The target was an acyltransferase.

Target sequence: MRSLNQLIRVQRVLVAIKRAYYTRFWGMDIHPTCVFSLSARFDKTHPKGVHVGAETYIAFDVAILAHDMTRVLQCHTRIGNRCFIGARSIILPGVEIGDGCVIGSGSVVTKSIPAGSIAAGNPATVLRSNIEVGPFGRFTALVDETLRRERDATLQDRTEA

Starting minibinder sequence: DERDEFLEELFRKYGSSHMSRESYKIVVALFRSGKITADQFFQLLVDKDLARIFLEEYEEENQ

This is the structural model for those sequences.
């Protein structure tokens, strides 16, 4: 247990250093509570177009793009609060992902995603709406109950104390 | 039972892209036995590098 806590703390320190590099040197708008894999890529061509909200997790090899070379226009790509962006996903320029979204691994998000959505695929489509999630896209007990109801309708209270 | 179904859903949504089913079983066992908290469980599930380092150390200690 102490070893795992130390690993988590080291990971968070490395993320904080890299977040400072992106925000102070490149001018990206990344919330201090955003946690991301060190392999995540944030667009340095138009860094002021990169916006990531509070308590959002960005998984490994995700690419967040904020430039549109075909129109030579300033694009603003925004990921909201309490999101989970699944590994190897690509977020296209100008996309807005609302608060509390879960983006499946390997997705290509070509269009904006409404708040409280689960989306996946290439191109990504909304698979489920009106979900509630906690920090870093974690499902709440209420959302857990709803998902279980759709599968079985019997799995409700055993996960909470 | 119902907790198994919930944990399987978490694997599908967060861990299946980078975590083997065997590795996931270890993490679930640690969670169920109380050796890791729910927050630690989730961090292992979503962070490929954290999971790799921790599970390698765990296997060395419990071989």
């Amino acid at each position: 247990m102490r070893s795992l806590n130390q690993l988590i703390r080291v990971q968070r320190v490395l993320v904080a250093i890299k977040r400072a590099y992106y925000t102070r040197f490149w001018g990206m708008d990344i919330h201090p509570t955003c946690v991301f894999s060190l392999s995540a890529r944030f667009d340095k061509t138009h860094p002021k177009g990169v916006h990531v909200g509070a308590e959002t997790y960005i998984a490994f090899d995700v690419a967040i793009l904020a430039h549109d070379m075909t129109r030579v226009l300033q694009c603003h790509t925004r990921i909201g609060n309490r999101c989970f962006i699944g590994a190897r996903s690509i977020i296209l320029p100008g996309v807005e992902i609302g608060d509390g979204c879960v983006i499946g691994s390997g997705s290509v998000v070509t269009k904006s995603i409404p708040a409280g959505s689960i989306a996946a695929g290439n191109p990504a489509t909304v698979l489920r709406s009106n979900i509630e999630v906690g920090p870093f896209g974690r499902f709440t007990a209420l959302v857990d109950e709803t998902l279980r109801r759709e599968r079985d309708a019997t799995l409700q209270d055993r996960t909470e104390a | 039972d119902e907790r198994d179904e919930f944990l399987e859903e978490l694997f599908r949504k967060y861990g299946s892209s980078h975590m083997s089913r065997e590795s996931y079983k270890i993490v679930v066992a640690l969670f169920r036995s109380g050796k890791i908290t729910a927050d630690q469980f989730f961090q292992l599930l979503v962070d490929k590098d954290l999971a790799r380092i921790f599970l390698e150390e765990y296997e060395e200690e419990n071989q």

All structures and binding outcomes were computed, and none was measured.

## Trial 1: S17G/K35E

As a result of S17G/K35E, predicted affinity fell below that of the starting design, which remained the working design. Both swaps lay in binder loops: S17 had grazed target F60, A87, R88 and S105, while K35 had no lasting partner. The variant could not be placed reliably on the target, and neither swap could be singled out.

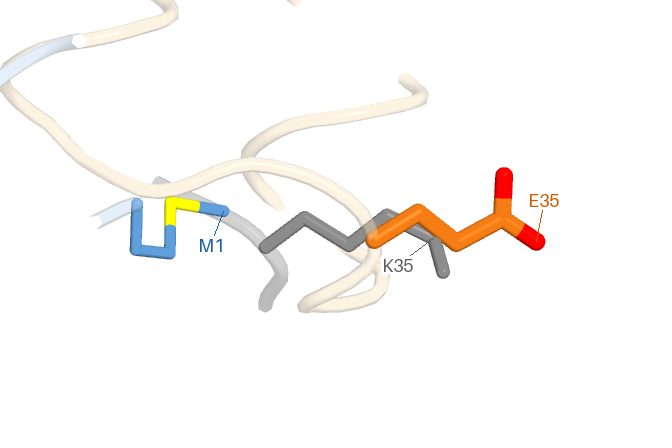
K35E and target M1, with the variant laid onto the earlier pose, the old side chain in gray, the new in orange and the target residue in blue. These views use one predicted model apiece and draw its polar contacts as dashes; the text counts only contacts that most of the models share.

## Trial 2: F42I

With F42I in place, predicted binding was probably weaker than for the working design, and the swap was dropped. In binder helix 3, F42 had rested against target R138. A flat ring may suit arginine better than a branched aliphatic side chain does, but the variant's pose was too uncertain to confirm this.

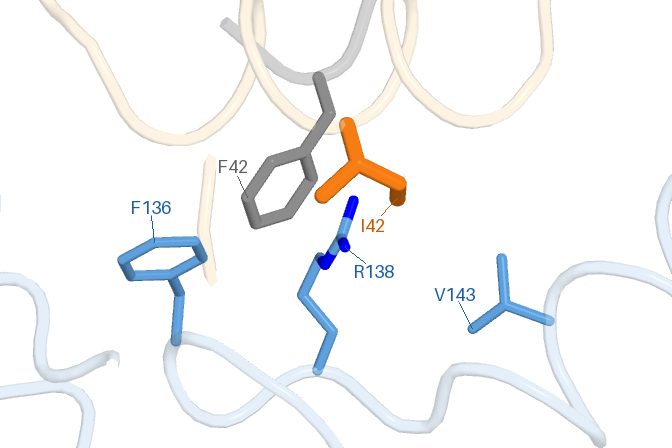
F42I beside target F136, R138 and V143.

## Trial 3: K13V/V46L

Against the working design, K13V/V46L won on predicted affinity by a wide margin, and both swaps were carried forward. In binder helix 1, V13 lay against target F139 as the lysine had. In helix 3, L46 kept valine's backbone hydrogen bond to target Y57 and its packing against Y57 and F84, and also reached F136.

The pose shifted. Binder E9 and E57 formed salt bridges with target R128 and R2 respectively, binder D47 hydrogen-bonded to target Y57, and binder H18 left target F60. The longer leucine plausibly filled the aromatic patch better, although its contribution was not separated from that of K13V.

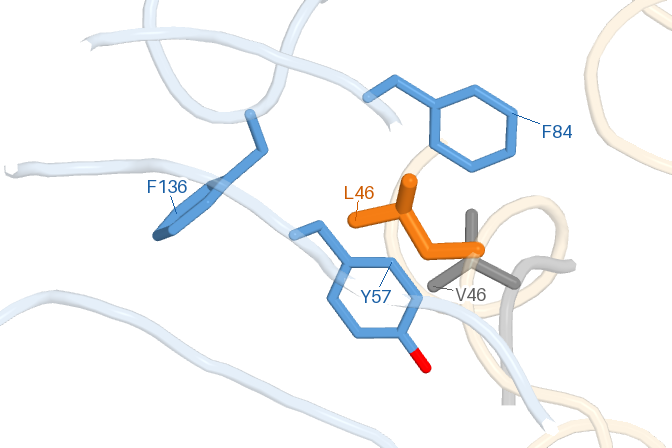
V46L among target Y57, F84 and F136.

## Trial 4: F31R/F42Y

The F31R/F42Y variant was predicted to associate less readily than the working design and was set aside. In binder helix 2, F31 had packed against target R149 and made a backbone hydrogen bond to it, whereas arginine only brushed target T146 and E150. Binder Y42 kept target R138 but lost F136 and L142, and binder L46 also lost F136. Added polarity at either site may have disturbed the packing.

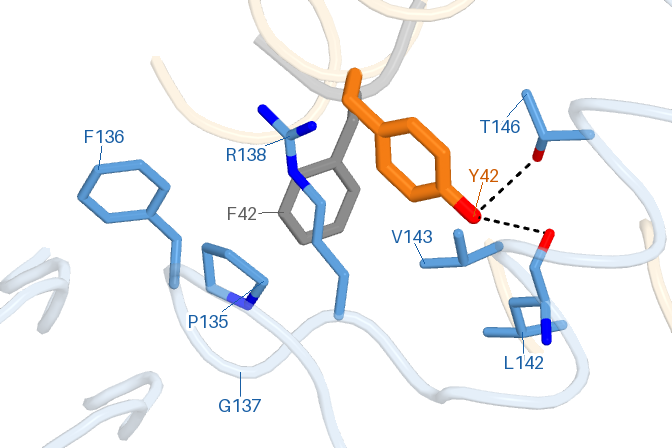
F42Y with target F136, R138, L142 and their neighbors.

## Trial 5: R3G

R3G brought a large loss of predicted affinity and was not kept. In the binder's N-terminal loop, R3 had only skimmed target E145. Glycine made no lasting contact, and the salt bridge from binder E57 to target R2 disappeared. Extra flexibility ahead of helix 1 may have mattered, but the local contacts did not explain so large a loss.

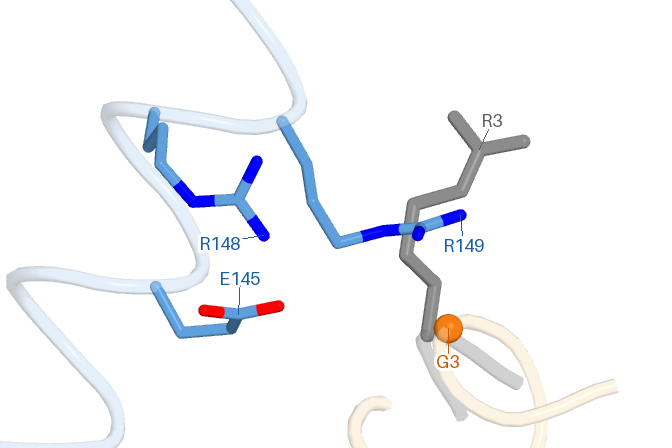
R3G near target E145, R148 and R149.

## Trial 6: F42E/L50W

With F42E/L50W in place, modelled binding was far weaker, and the working design stood. Binder F42 had nestled against target F136, R138 and L142, and L50, in binder helix 4, against target L7 and I8. No dependable pose emerged for the variant. A charge among nonpolar neighbors, an oversized tryptophan or both could have been responsible.

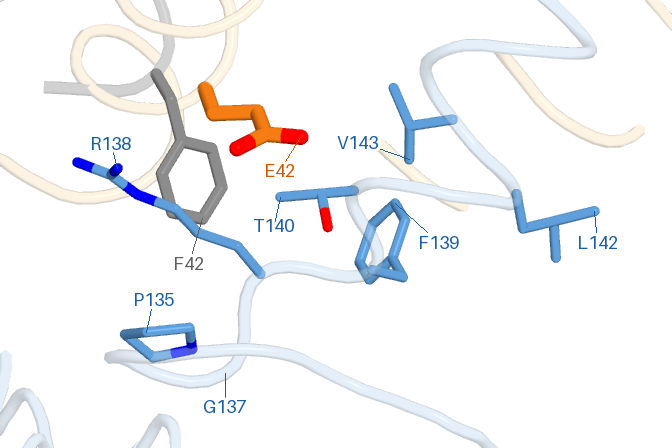
F42E with the target stretch that includes R138, F139, L142 and V143.

## Trial 7: L46K

Against the working design, L46K lost heavily on predicted affinity and was discarded. Lysine preserved the backbone hydrogen bond and packing with target Y57 but gave up F84 and F136. New contacts from binder F6 to target L147 and binder H18 to target F60 did not compensate. The aromatic patch around binder position 46 appeared to need a nonpolar partner.

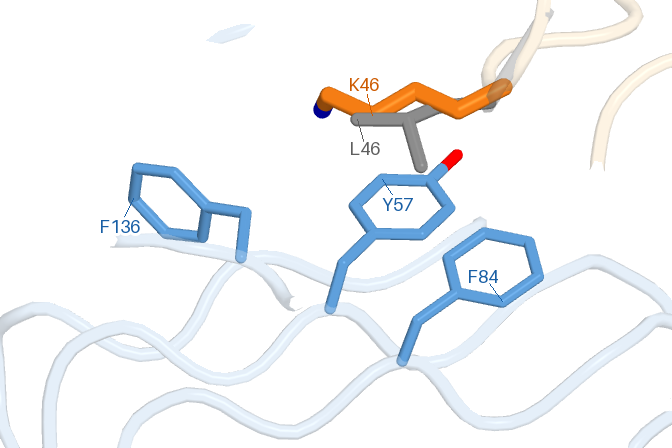
L46K beside target Y57, F84 and F136.

## Trial 8: S17G

The S17G variant was predicted to associate far less readily than the working design, so serine stayed. In its binder loop, S17 had by now settled against target F60, whereas glycine only grazed target F60 and R88. Binder H18 picked up F60 without rescuing the result. Removing the side chain may have both cost packing and loosened the loop, which could also have contributed in trial 1.

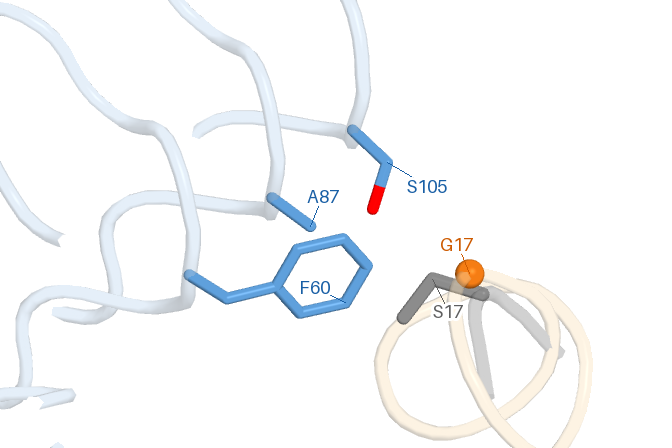
S17G near target F60, A87 and S105.

## Trial 9: L50V

As a result of L50V, much predicted affinity was lost, and leucine was retained. From binder helix 4, valine still met target L7 and I8 and added Q11, but binder L46 lost target F136. Valine is shorter and less favorable in a helix, so it may have altered how the binder sat, despite touching more of the target helix.

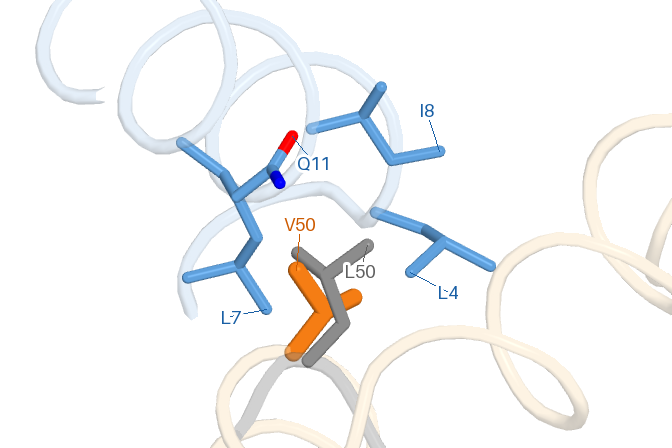
L50V against target L4, L7, I8 and Q11.

## Trial 10: Q43N/L45M

With Q43N/L45M in place, computed binding was far weaker than for the working design, and neither swap was kept. In binder helix 3, N43 retained glutamine's packing against target I8 and its hydrogen bond to R12, while position 45 had no stable target partner before or after. Binder L46 again lost target F136, suggesting an indirect disturbance that could not be assigned to either swap.

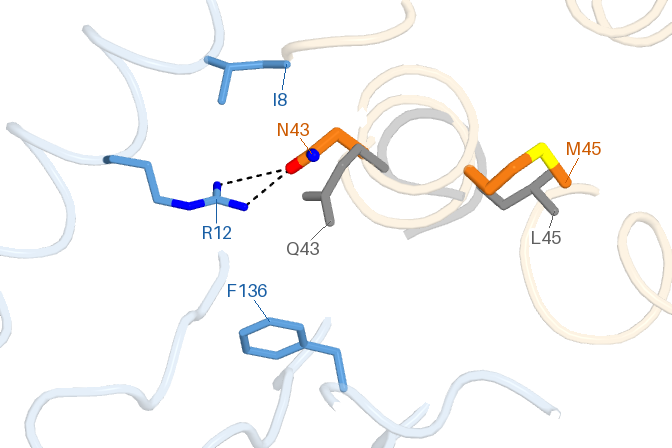
Q43N/L45M with target I8, R12 and F136.

## Trial 11: R32E/T37E

Against the working design, R32E/T37E lost on predicted affinity and was dropped. In binder helix 2, R32 had made glancing contact with target R149, which glutamate did not maintain. Binder loop position 37 held no steady contact in either form. The added negative charge may have been unfavorable, but the contacts offered little explanation.

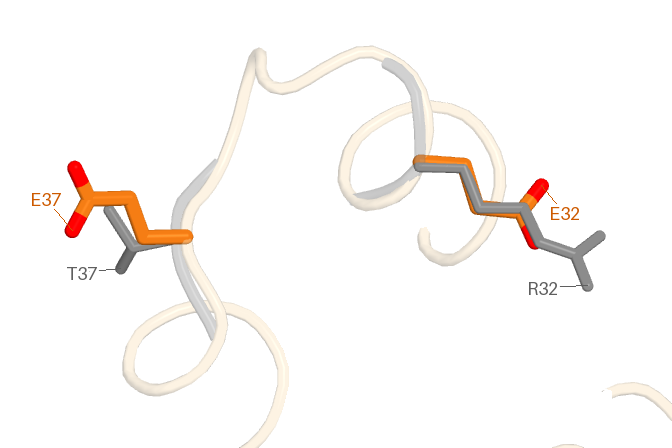
R32E/T37E with the old binder laid onto the new pose and no target residue close enough to draw.

## Trial 12: F6P

The F6P variant was predicted to associate more readily than the working design and replaced it. Early in binder helix 1, F6 had leaned on target A141 and L142, whereas proline met T146. Binder L7 gained target T146 and E150, binder E9 traded its salt bridge with target R128 for packing against L142, and binder Y14 stopped packing against target F139. Proline is often tolerated near the start of a helix, and here it may have reseated helix 1 along the target.

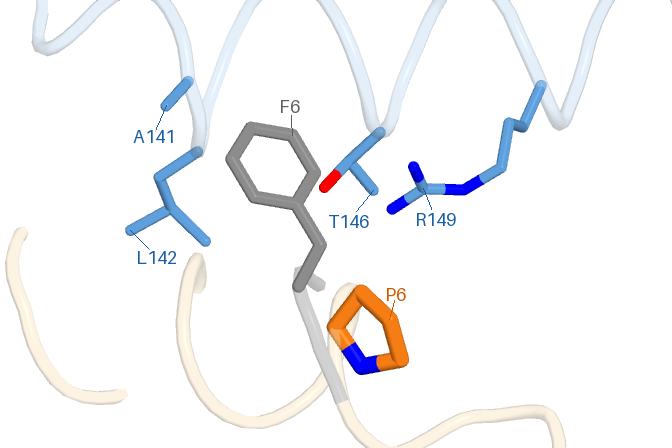
F6P beside target A141, L142, T146 and R149.

## Trial 13: H18M

As a result of H18M, predicted affinity declined, and histidine stayed. Both side chains reached from the binder loop to target F60, but neighboring binder S17 exchanged its F60 packing for a hydrogen bond to target S105. Together with trial 8, this suggested that serine's position against F60 mattered.

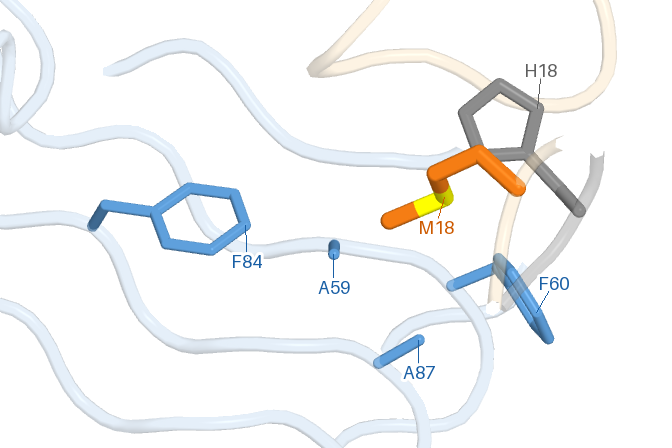
H18M among target A59, F60, F84 and A87.

## Trial 14: Q40E

With Q40E in place, predicted binding was about the same as for the working design, which was left unchanged. In binder helix 3, glutamate kept the packing against target L4 but lost the hydrogen bond to N5, while binder Y58 gained target M1. That hydrogen bond may have been worth little, or the new contact may have offset its loss.

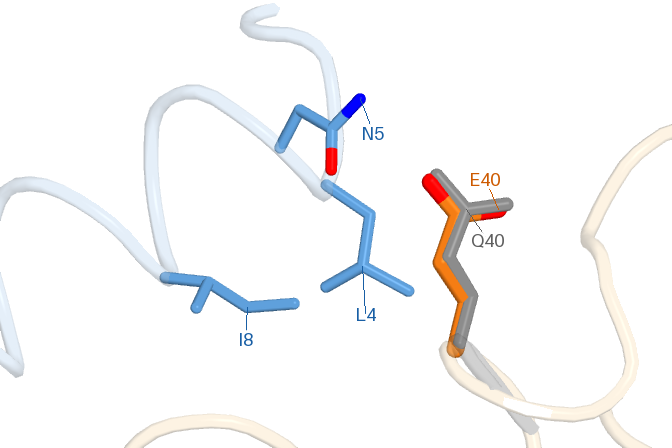
Q40E near target L4, N5 and I8.

## Trial 15: Y14Q

Against the working design, Y14Q lost badly on predicted affinity and was rejected. In binder helix 1, Y14 had packed against target F84 and V143 and hydrogen-bonded to the backbone of G137 and F139. Glutamine kept F84 and the G137 bond, but lost V143 and met F139 through packing alone.

The helix's other contacts changed too: binder P6 moved from target T146 to L142, binder L7 lost target E150, and binder E9 returned to target R128. Tyrosine's rigid ring and hydroxyl probably anchored the helix in a way that a flexible amide could not.

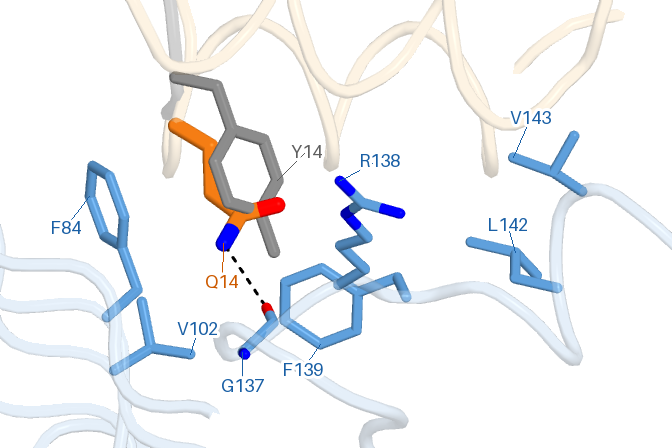
Y14Q with target F84, G137, F139, V143 and their neighbors.

## Trial 16: P6I/F42I

The P6I/F42I variant was predicted to associate far less readily than the working design and was not adopted. Binder P6 had contacted target T146, and binder F42 had lain against target F136, R138 and V143. The variant's placement was too uncertain to show new contacts. Losing the ring fitted the tentative result of trial 2, but losing proline may also have contributed.

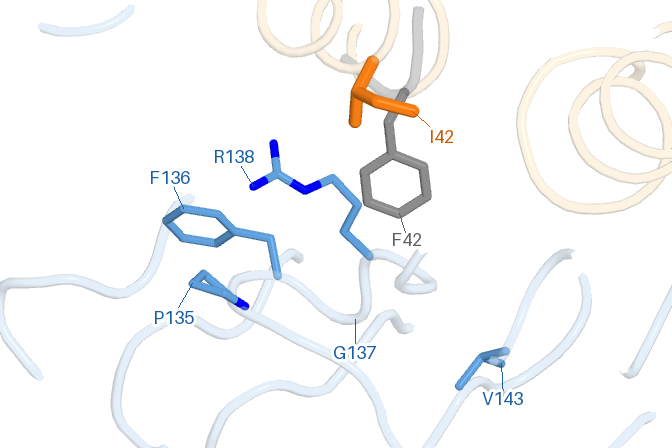
F42I beside target P135, F136, G137, R138 and V143.

## The final design

The best design carried F6P/K13V/V46L. It was predicted to bind far better than the starting design, and its interface was modelled with confidence.

Final sequence: DERDEPLEELFRVYGSSHMSRESYKIVVALFRSGKITADQFFQLLLDKDLARIFLEEYEEENQ

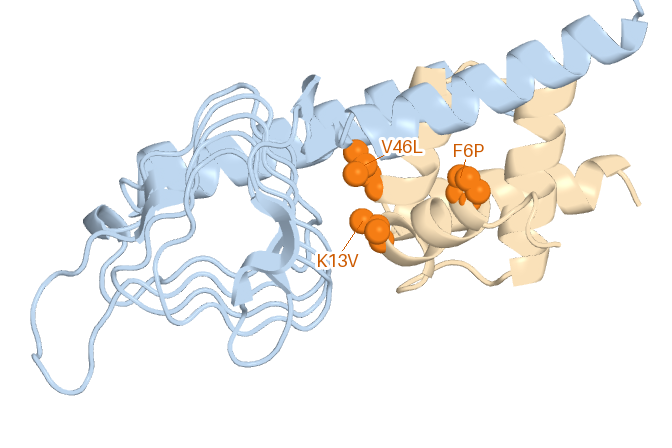
The whole final complex, with the target in pale blue, the binder in pale orange and the F6P/K13V/V46L side chains as orange spheres.

## What this target wants

The predictions favored nonpolar packing around the target's aromatic residues. Leucine at binder position 46 spanned target Y57, F84 and F136, and several weaker variants shared the loss of its F136 contact. Phenylalanine at binder position 42 covered target F136, R138 and V143, while tyrosine at binder position 14 combined packing with hydrogen bonds to the target backbone.

Around that center, the predictions favored leucine at binder position 50 against target L4, L7 and I8, and binder S17 and H18 against target F60. Proline suited binder position 6 beside target T146, whereas binder V13 was never tested apart from L46. Polar contacts completed the modelled interface, including binder D39 with target R138, binder D47 with target Q11 and Y57, and binder E57 with target R2. Binder position 40 accepted glutamine or glutamate.

On the binder, the predictions argued against lysine at 46, valine at 50, glutamine at 14, methionine at 18 and glycine at 3 or 17. Replacing binder F42 also looked unfavorable, although that evidence came from one uncertain single swap and from paired swaps.